What a nanobody needs to hold a core-binding domain

The target is a core-binding (CB) domain-containing protein from Catenulispora, with this sequence: MTATPRPGPATESSGARTADLLDFLDFARAAGLLTQSSAAAYRLGASRILSALPEHATEDLSVLNPDHAIAVFEAAENSESVSRATRRQYAGSFRKALHLFCSYMAEPERWHARAEQGAAPGWTPACDGGLDLEIPLPRKRSMRLHLPADLTANDARLIRRNVSNYLAAITPAAPGANED
The binder is a nanobody, numbered straight along its chain, and it starts as: QVQLVESGGGLVQAGGSLRLSCAASGRTFSDYRMGWFRQAPGKEREIVGAIGRSGYPLYYADSVRGRVTISRDYAQNTVYLQMNSLKPEDTAVYYCAATNSDVSFFDGGFESYDYWGQGTQVTVSS

This is the structural model for those sequences.
Amino acid sequence: MTATPRPGPATESSGARTADLLDFLDFARAAGLLTQSSAAAYRLGASRILSALPEHATEDLSVLNPDHAIAVFEAAENSESVSRATRRQYAGSFRKALHLFCSYMAEPERWHARAEQGAAPGWTPACDGGLDLEIPLPRKRSMRLHLPADLTANDARLIRRNVSNYLAAITPAAPGANED
Amino acid sequence: QVQLVESGGGLVQAGGSLRLSCAASGRTFSDYRMGWFRQAPGKEREIVGAIGRSGYPLYYADSVRGRVTISRDYAQNTVYLQMNSLKPEDTAVYYCAATNSDVSFFDGGFESYDYWGQGTQVTVSS
């Protein structure tokens, strides 16, 4: 049987709209990939920023320039009714929402696979087709790494060698480690 | 504003497969999020799964997860429910539903959906 489920192509429909971003945030909340509070903040920020744009500018969020959208919001009369701190919070939440949604639009299957696995460590697809990796560290810290798309085995060896060399250069050596 | 007509129901043996179709008529099929529901005799209507406007996001109830797939065809204005590994407990009337509101449609109850089809009977024999 050759019936492969296809992710919903946007053939006769326009591109990804505001409603699609909001649906994604609801999915991510329901799947446990976002907390209720983060999803609510992202939903509010995205709605406030995007509502300042003309309707045609939000017909395909995959090509939306977030800096431009935020600038239009900041210039709008409605933005003057909220504090500067609140406007910054809306902008930050919008950038996070759009970044996650861009990643989702690029590879929705990866997001759904992660939802089925529960809180899998660290891997999310990136907007550019690459991967974002989070490595947890002690004391509630983390390291984040962006890997480009199309990594080759040679690229991986180069990355490993350079990261190892850099870490060695910035951390104290154990006694005797540098003698060779 | 949108009319929904289900088809593809029938009698099938346990372990078999069945594909239900939901044809939508009206001008704005691509504006709707779609859901499949079912109602067994004596029970309340329950969600089977849902699909967003773009074909994503997808939601499946725990009782059917891994056994069903929802897809949509924008050229034919149709939503499908592919059901595999059918069990007698899957016997029910299956309903297609749609909403274009921004309320939480995802994993919600039937009250989140504004438009409904007439239903199609699926009977799974032992």
């Amino acid at each position: 049987m050759t019936a492969t489920p296809r992710p919903g192509p946007a053939t006769e429909s326009s591109g990804a709209r505001t409603a699609d971003l909001l649906d994604f945030l609801d999915f991510a909340r329901a799947a446990g990939l976002l907390t209720q509070s983060s999803a609510a903040a992202y939903r509010l920020g995205a709605s406030r920023i995007l509502s300042a744009l003309p309707e045609h500018a939000t017909e395909d969020l995959s090509v939306l320039n977030p800096d431009h959208a935020i600038a239009v919001f900041e210039a709008a009369e409605n933005s003057e009714s909220v504090s500067r701190a609140t406007r910054r919070q809306y902008a930050g939440s919008f950038r996070k929402a759009l970044h996650l949604f861009c990643s989702y639009m690029a590879e929705p299957e990866r997001w759904h696979a992660r939802a089925e696995q529960g809180a899998a460590p660290g891997w999310t697809p990136a907007c550019d087709g690459g991967l974002d990796l989070e490595i947890p560290l002690p004391r509630k810290r983390s390291m984040r790494l962006h890997l480009p798309a199309d990594l080759t085995a040679n690229d991986a060896r180069l990355i490993r060698r350079n990261v190892s060399n850099y870490l060695a250069a910035i951390t104290p050596a154990a006694p005797g480690a540098n003698e060779d | 504003q949108v009319q929904l007509v289900e088809s593809g129901g029938g009698l099938v043996q346990a372990g078999g497969s069945l594909r239900l179709s939901c044809a939508a008529s009206g001008r704005t099929f691509s504006d709707y999020r779609m859901g499949w529901f079912r109602q067994a005799p004596g029970k309340e209507r329950e969600i089977v799964g849902a699909i967003g406007r773009s074909g994503y996001p997808l939601y499946y109830a725990d009782s059917v997860r891994g056994r069903v797939t929802i897809s949509r065809d924008y050229a034919q204005n149709t939503v499908y429910l592919q059901m595999n590994s059918l069990k007698p407990e899957d016997t029910a009337v299956y309903y297609c539903a749609a909403t274009n509101s921004d309320v939480s449609f995802f994993d919600g109850g039937f009250e989140s959906y504004d438009y409904w089809g007439q239903g199609t009977q699926v009977t799974v024999s032992s």
Everything below is computed: the structures are models, each verdict comes from a structure prediction model's view of the interface and not from an assay, and whether any of these designs really binds is unknown.

What happens if the second binding loop, CDR2, takes S54G/Y56W? In the parent sequence, Ser54 only grazes the target's Gly8, Pro9 and Asp20, while Tyr56 packs against its Pro7, Tyr104, Pro108 and His112.

The pair is predicted to destabilize the complex, so the parent sequence stays. Trp56 keeps Tyr104, Pro108 and His112 but loses Pro7, and Gly54 still only grazes the target. The larger ring may fit this surface less well, though the two mutations cannot be separated.

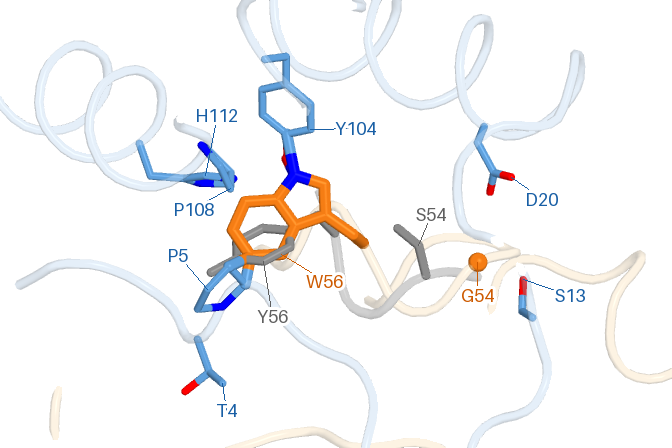
Y56W and S54G in close-up, with the old side chains gray, the new ones orange and the target's residues, including Tyr104, Pro108 and His112, blue. Throughout, dashed lines are the polar contacts of just the one model drawn; the discussion ignores those that don't recur across predictions.

Can leucine replace two aromatic residues, as Y56L/F105L? Tyr56 has the packing just described, and Phe105, in the third loop, CDR3, packs on the target's Asp23.

The predicted effect is negative, and the parent sequence is kept. Leu56 packs only on Tyr104, Leu105 merely brushes Asp23, and the binder's Pro57 loses its packing on Asp23 and Phe27. Leucine probably offers too little surface to replace the aromatic rings.

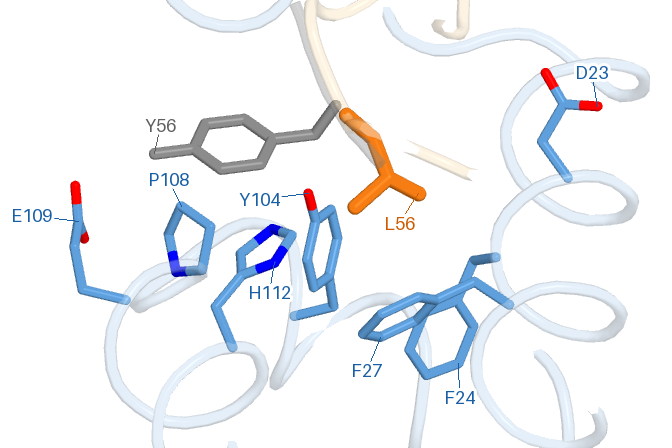
Y56L in close-up, with the target's Tyr104, Pro108 and His112 among the residues drawn.

What does S54R/Y56F do, adding a long positive side chain in CDR2 and removing the tyrosine's hydroxyl? Ser54 starts with slight contacts, Tyr56 with broad ones.

This round, too, is predicted to destabilize the complex, and the parent sequence does not change. Arg54 gains side-chain hydrogen bonds to the backbone of the target's Ser14 and Gly15 and packs on Ala16 and Asp20. Phe56, however, keeps only Tyr104, and that lost packing may outweigh the gains.

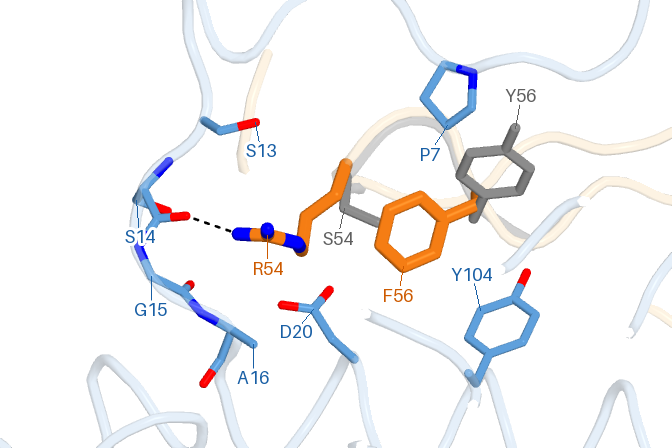
Y56F and S54R in close-up, with the target's Ser14, Gly15, Asp20 and Tyr104 among the residues drawn.

How does CDR2 respond to R53Q/P57N? Arg53 forms a salt bridge with the target's Asp20 and packs on Arg17, despite the like charge there. Pro57 packs on Asp23 and Phe27.

The pair is predicted to destabilize the complex strongly, so the parent sequence stands. Gln53 only grazes Arg17, Ala19 and Asp20. Asn57 packs on Asp23 and its side chain hydrogen-bonds to the backbone of Asp20, but Tyr56 swings away from Tyr104, Pro108 and His112. A neutral glutamine cannot replace arginine's salt bridge, which is a likely part of the loss.

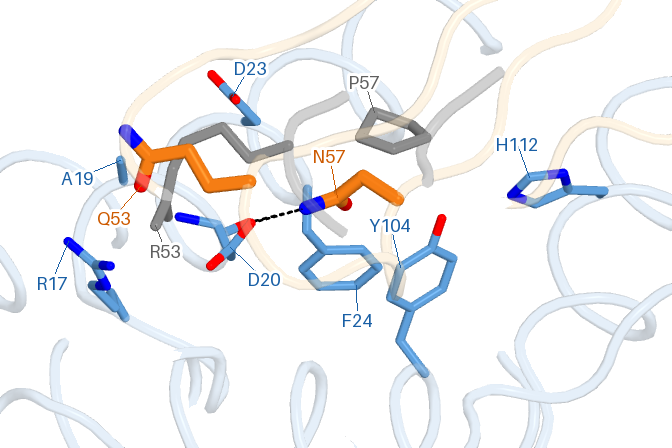
P57N and R53Q in close-up, with the target's Arg17, Asp20, Asp23 and Tyr104 among the residues drawn.

Does R33K/S54R keep the charge balance? Arg33, in the first loop, CDR1, packs on the target's Asp23 and forms a salt bridge with it; Ser54 has only light contacts.

The predicted effect is strongly negative, and the parent sequence remains. Lys33 keeps both contacts with Asp23, and Arg54 forms a salt bridge with Asp20. Yet as the pose shifts, the binder's Asp31 loses its salt bridge with the target's Arg17. That loss may contribute, but the contacts do not fully explain so large a drop.

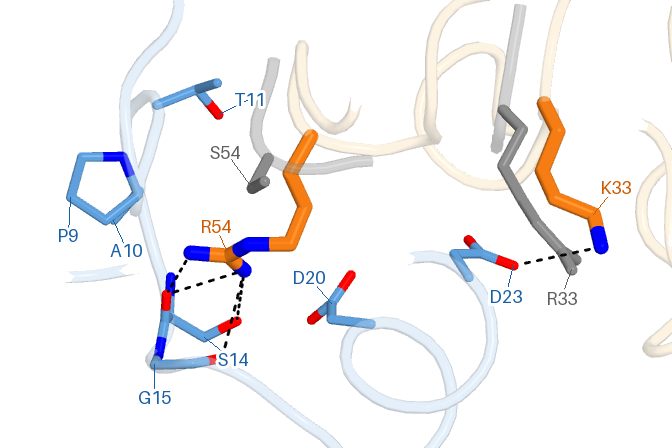
S54R and R33K in close-up, with the target's Gly15, Asp20 and Asp23 among the residues drawn.

What if leucine at position 56 is paired with an acid next door, as Y56L/P57E? Tyr56 covers Pro7, Tyr104, Pro108 and His112 of the target, and Pro57 covers Asp23 and Phe27.

The modelled complex is about as stable as before, so the mutations are not carried forward. Leu56 is left with a backbone hydrogen bond to His112. Glu57 packs on Asp23, Phe27 and Tyr104, though its charge matches that of Asp23. Arg33 moves to a salt bridge with Asp26, and such gains may roughly offset the losses.

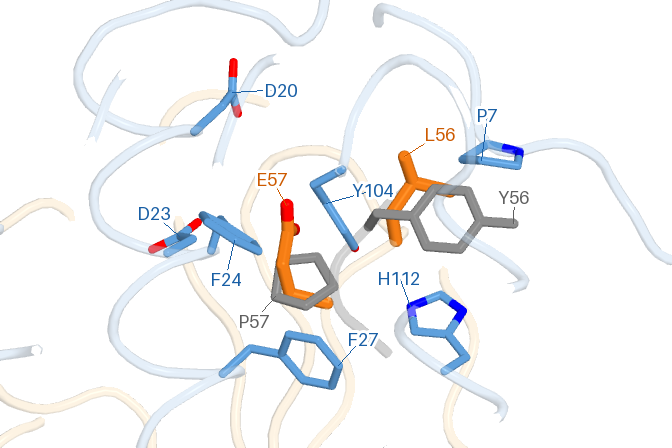
P57E and Y56L in close-up, with the target's Asp23, Phe27, Tyr104 and His112 among the residues drawn.

In CDR3, what does S104L/F105Y bring? Ser104 lies at the edge of the target's Asp26 and Arg29, while Phe105 packs on Asp23.

The pair is predicted to destabilize the complex strongly, and the parent sequence is retained. The model no longer settles on a reliable placement, so there are no new contacts to read. A nonpolar leucine beside charged Asp26 and Arg29 is one plausible problem.

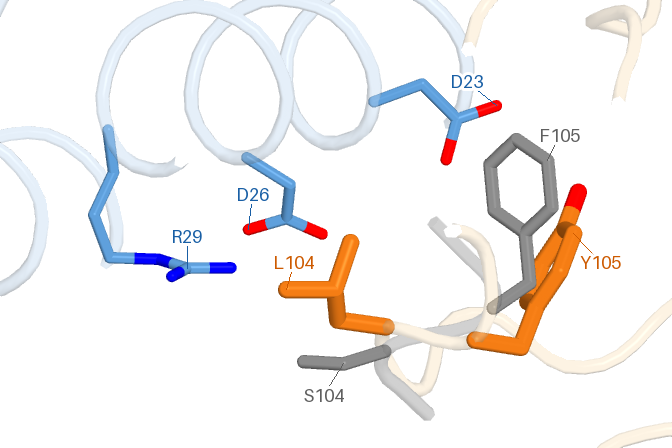
S104L and F105Y laid onto the earlier design's pose, with the target's Asp23, Asp26 and Arg29 drawn.

Would two asparagines, S54N/D102N, help? Ser54 touches Gly8, Pro9 and Asp20 lightly, and Asp102 in CDR3 lies at the edge of the target's Arg43.

The prediction shows no real change, and the parent sequence is left as it is. Asn54 gains a hydrogen bond to Asp20, and Asn102 makes a backbone hydrogen bond to Arg43. These small polar gains may simply be too modest to matter here.

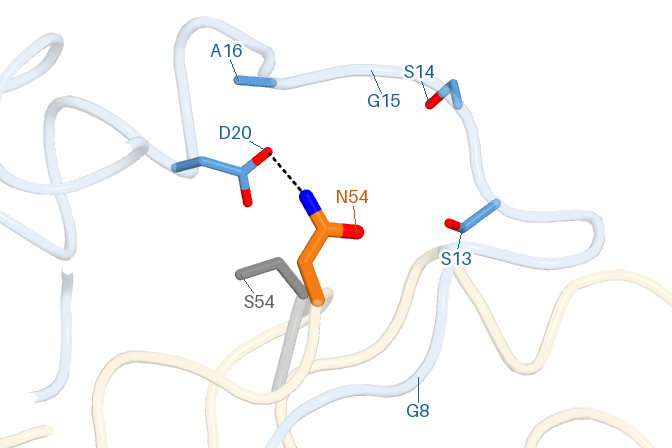
S54N in close-up, with the target's Gly15, Ala16 and Asp20 among the residues drawn.

How does the interface take S54E/L58Y? Both residues are in CDR2, Ser54 with its light contacts and Leu58 just reaching the target's Phe27 and His112.

A strongly negative effect is predicted, and the parent sequence is unchanged. Again no dependable pose emerges. Glu54 would put a negative charge near Asp20, so repulsion is a reasonable suspicion, but Tyr58 may share the blame.

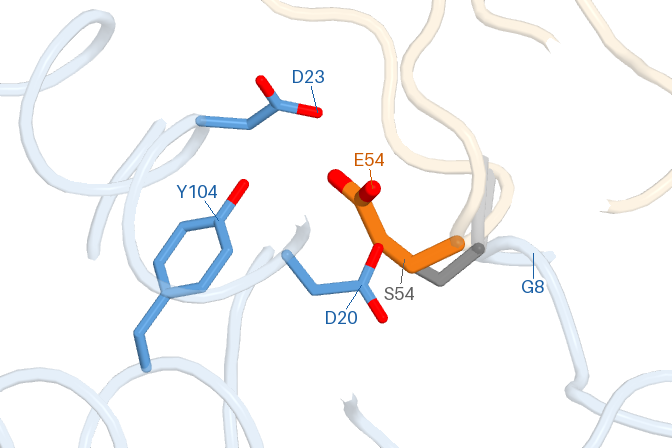
S54E laid onto the earlier design's pose, with the target's Gly8, Asp20, Asp23 and Tyr104 drawn.

What follows from S30N/Y56R? Ser30 in CDR1 has no steady contact with the target, while Tyr56 packs on Pro7, Tyr104, Pro108 and His112.

This pair is predicted to stabilize the complex, and it becomes part of the parent sequence. Arg56 still packs on Pro108 and His112 and adds a salt bridge with Glu109; Asn30 gains a backbone hydrogen bond to Arg17. The new pairing of opposite charges at Glu109 is a likely help, though Asn30 may contribute.

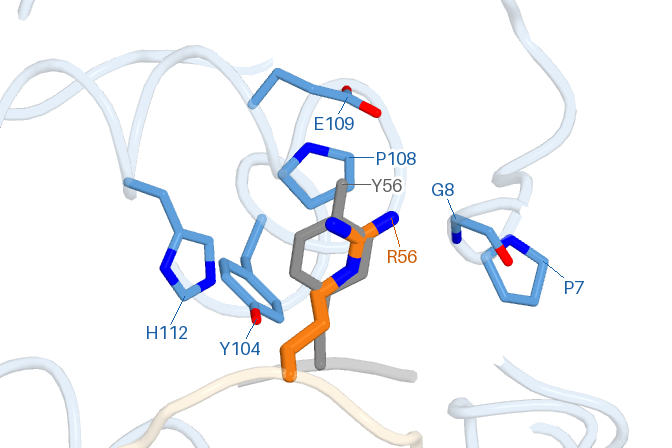
Y56R in close-up, with the target's Pro108, Glu109 and His112 among the residues drawn.

With those mutations in place, what does R53K/P57I do? Arg53 now packs on Ala19 and reaches Asp23 through both a salt bridge and a backbone hydrogen bond. Pro57 only grazes Phe27 and His112.

The predicted effect is strongly negative, and the parent sequence holds. The model gives no trustworthy pose. Lysine keeps the positive charge, so charge alone does not explain the result, and the cause stays open.

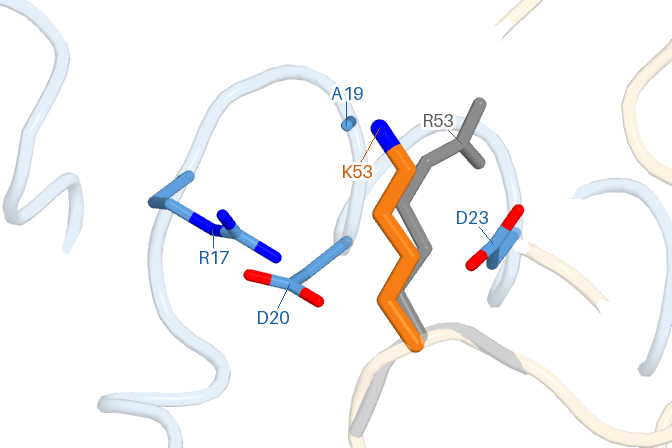
R53K laid onto the earlier design's pose, with the target's Arg17, Ala19, Asp20 and Asp23 drawn.

Does S54N/D102N behave differently in this new setting? Ser54 now sits lightly near the target's Thr11, Ser13, Gly15 and Asp20, while Asp102 packs on Leu22 and makes a backbone hydrogen bond to Arg43.

It does: the pair is now predicted to stabilize the complex, and both mutations join the parent sequence. Asn54 makes light contact with Ser13, Asp20 and Tyr104, and Asn102 keeps the contacts of Asp102. Those contacts do not account for the gain.

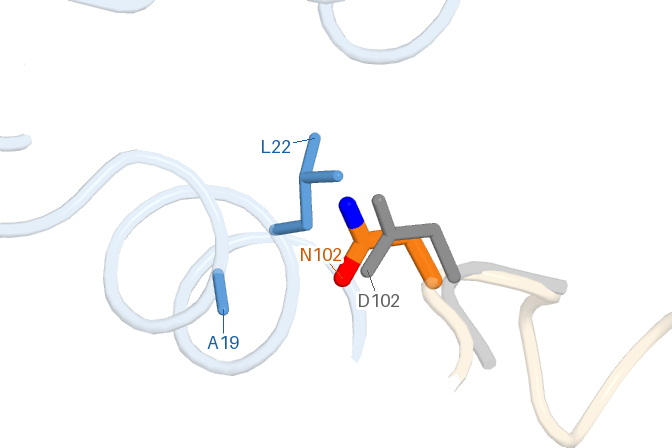
D102N in close-up, with the target's Ala19 and Leu22 drawn.

What of L58M/F105W, which swaps one nonpolar side chain and one aromatic for relatives? Leu58 packs on the target's Asp23, and Phe105 on Asp26.

The predicted effect is positive, so the parent sequence takes up both. Met58 packs on Phe27 as well as Asp23, whereas Trp105 only skims Asp26. Arg33 gives up its salt bridge with Asp26 but also its closeness to like-charged Arg43. The added nonpolar contact with Phe27 may help, but the pair was not split.

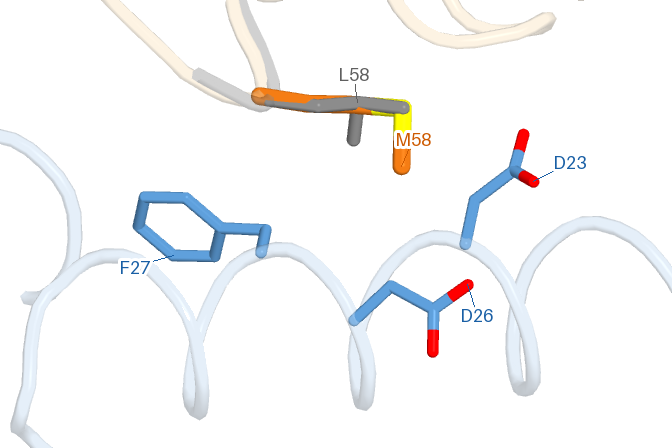
L58M in close-up, with the target's Asp23, Asp26 and Phe27 drawn.

Can the interface accept G52P/F106Y? Gly52 in CDR2 barely meets the target's Asp23, and Phe106 in CDR3 packs on Asp26, Arg29 and Ala30.

The pair is predicted to destabilize the complex strongly, and the parent sequence stays put. Locally things look sound: Pro52 packs on Asp23, and Tyr106 keeps its packing and adds a side-chain hydrogen bond to the backbone of Ala30. But the pose shifts, and Arg56 loses Pro108 and its salt bridge with Glu109, which may be the larger cost.

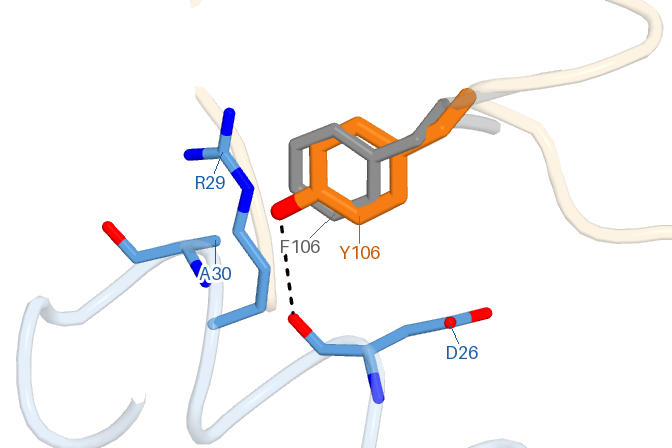
F106Y in close-up, with the target's Asp26, Arg29 and Ala30 drawn.

What does D31M/R56S change? Asp31 in CDR1 holds a salt bridge with the target's Arg17, and Arg56 packs on Pro108 and His112 while pairing with Glu109.

A large destabilization is predicted, leaving the parent sequence as it was. Met31 only brushes Arg17, and Ser56 has just a hydrogen bond to Tyr104. Two salt bridges disappear together, which probably explains much of the loss without showing which matters more.

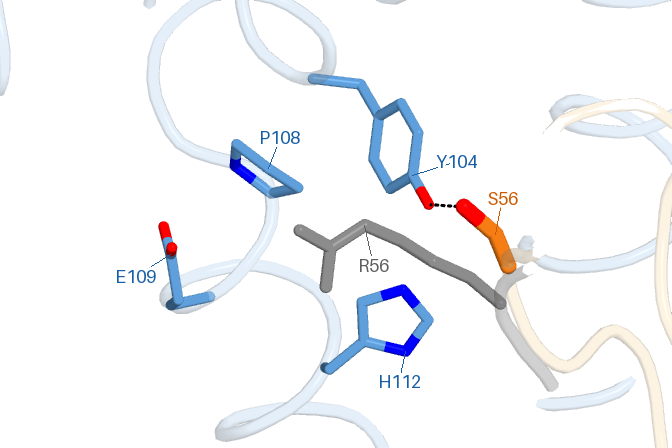
R56S in close-up, with the target's Tyr104, Pro108, Glu109 and His112 drawn.

And N30S/R56F, which returns serine to position 30 and puts an aromatic ring at 56? Asn30 has its backbone hydrogen bond to Arg17, and Arg56 has its packing and its salt bridge with Glu109.

The complex is predicted to be strongly destabilized, and the parent sequence is kept. Ser30 has no lasting contact, and Phe56 packs on Tyr104, Pro108 and His112 but cannot pair with Glu109. Losing that charge pairing is a likely factor, even with good packing.

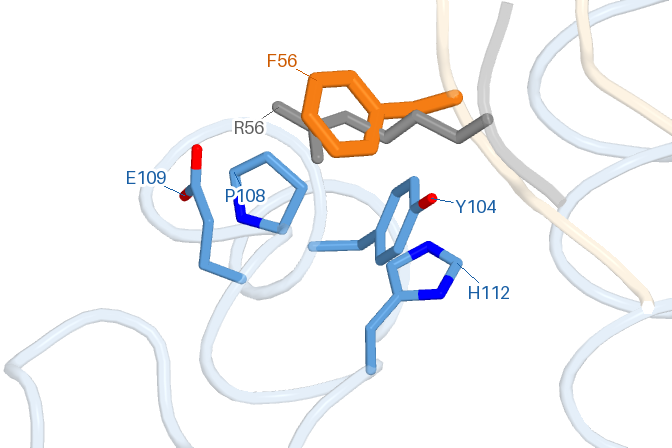
R56F in close-up, with the target's Tyr104, Pro108, Glu109 and His112 drawn.

Which design stands at the end? It is the parent sequence that carries S30N/S54N/Y56R/L58M/D102N/F105W, predicted to be far more stable in complex than the start: QVQLVESGGGLVQAGGSLRLSCAASGRTFNDYRMGWFRQAPGKEREIVGAIGRNGRPMYYADSVRGRVTISRDYAQNTVYLQMNSLKPEDTAVYYCAATNSNVSWFDGGFESYDYWGQGTQVTVSS

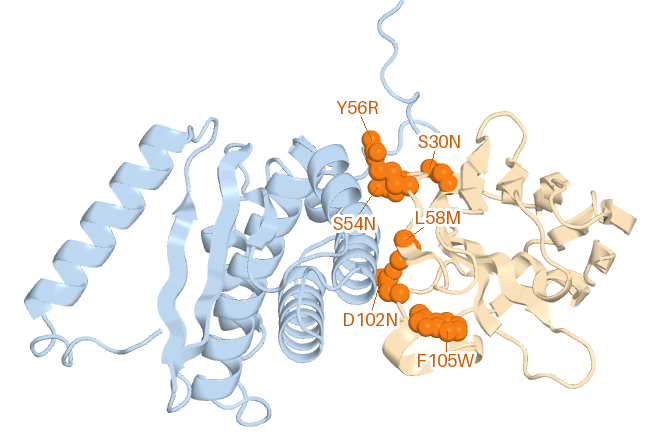
The whole final complex, with the target pale blue, the binder pale orange and the side chains that differ from the start shown as orange spheres.

What, then, does this target want from a binder? The predictions favor matching its charges while covering the nonpolar surface between them. Position 56 is the clearest case: arginine both packs on Pro108 and His112 and pairs with Glu109, while tryptophan, leucine, phenylalanine and serine never came out ahead. Position 53 seems to want arginine, facing Asp20 and Asp23, since glutamine and even lysine did badly, each with a partner mutation. Position 31 favors an acid for Arg17. At position 54, small, polar asparagine is the best supported, while glycine, arginine and glutamate all appeared in losing pairs. Position 58 suits a nonpolar side chain that reaches Phe27, and position 106 suits phenylalanine against Asp26, Arg29 and Ala30. Asparagine at 30 and 102 and tryptophan at 105 belong to winning pairs, but their own shares are unknown. Best avoided are a negative charge near Asp20, leucine at 104 beside Asp26 and Arg29, and any change that pulls Arg56 from Glu109. Because every round joined two mutations, these remain leanings, and single mutations would test them best.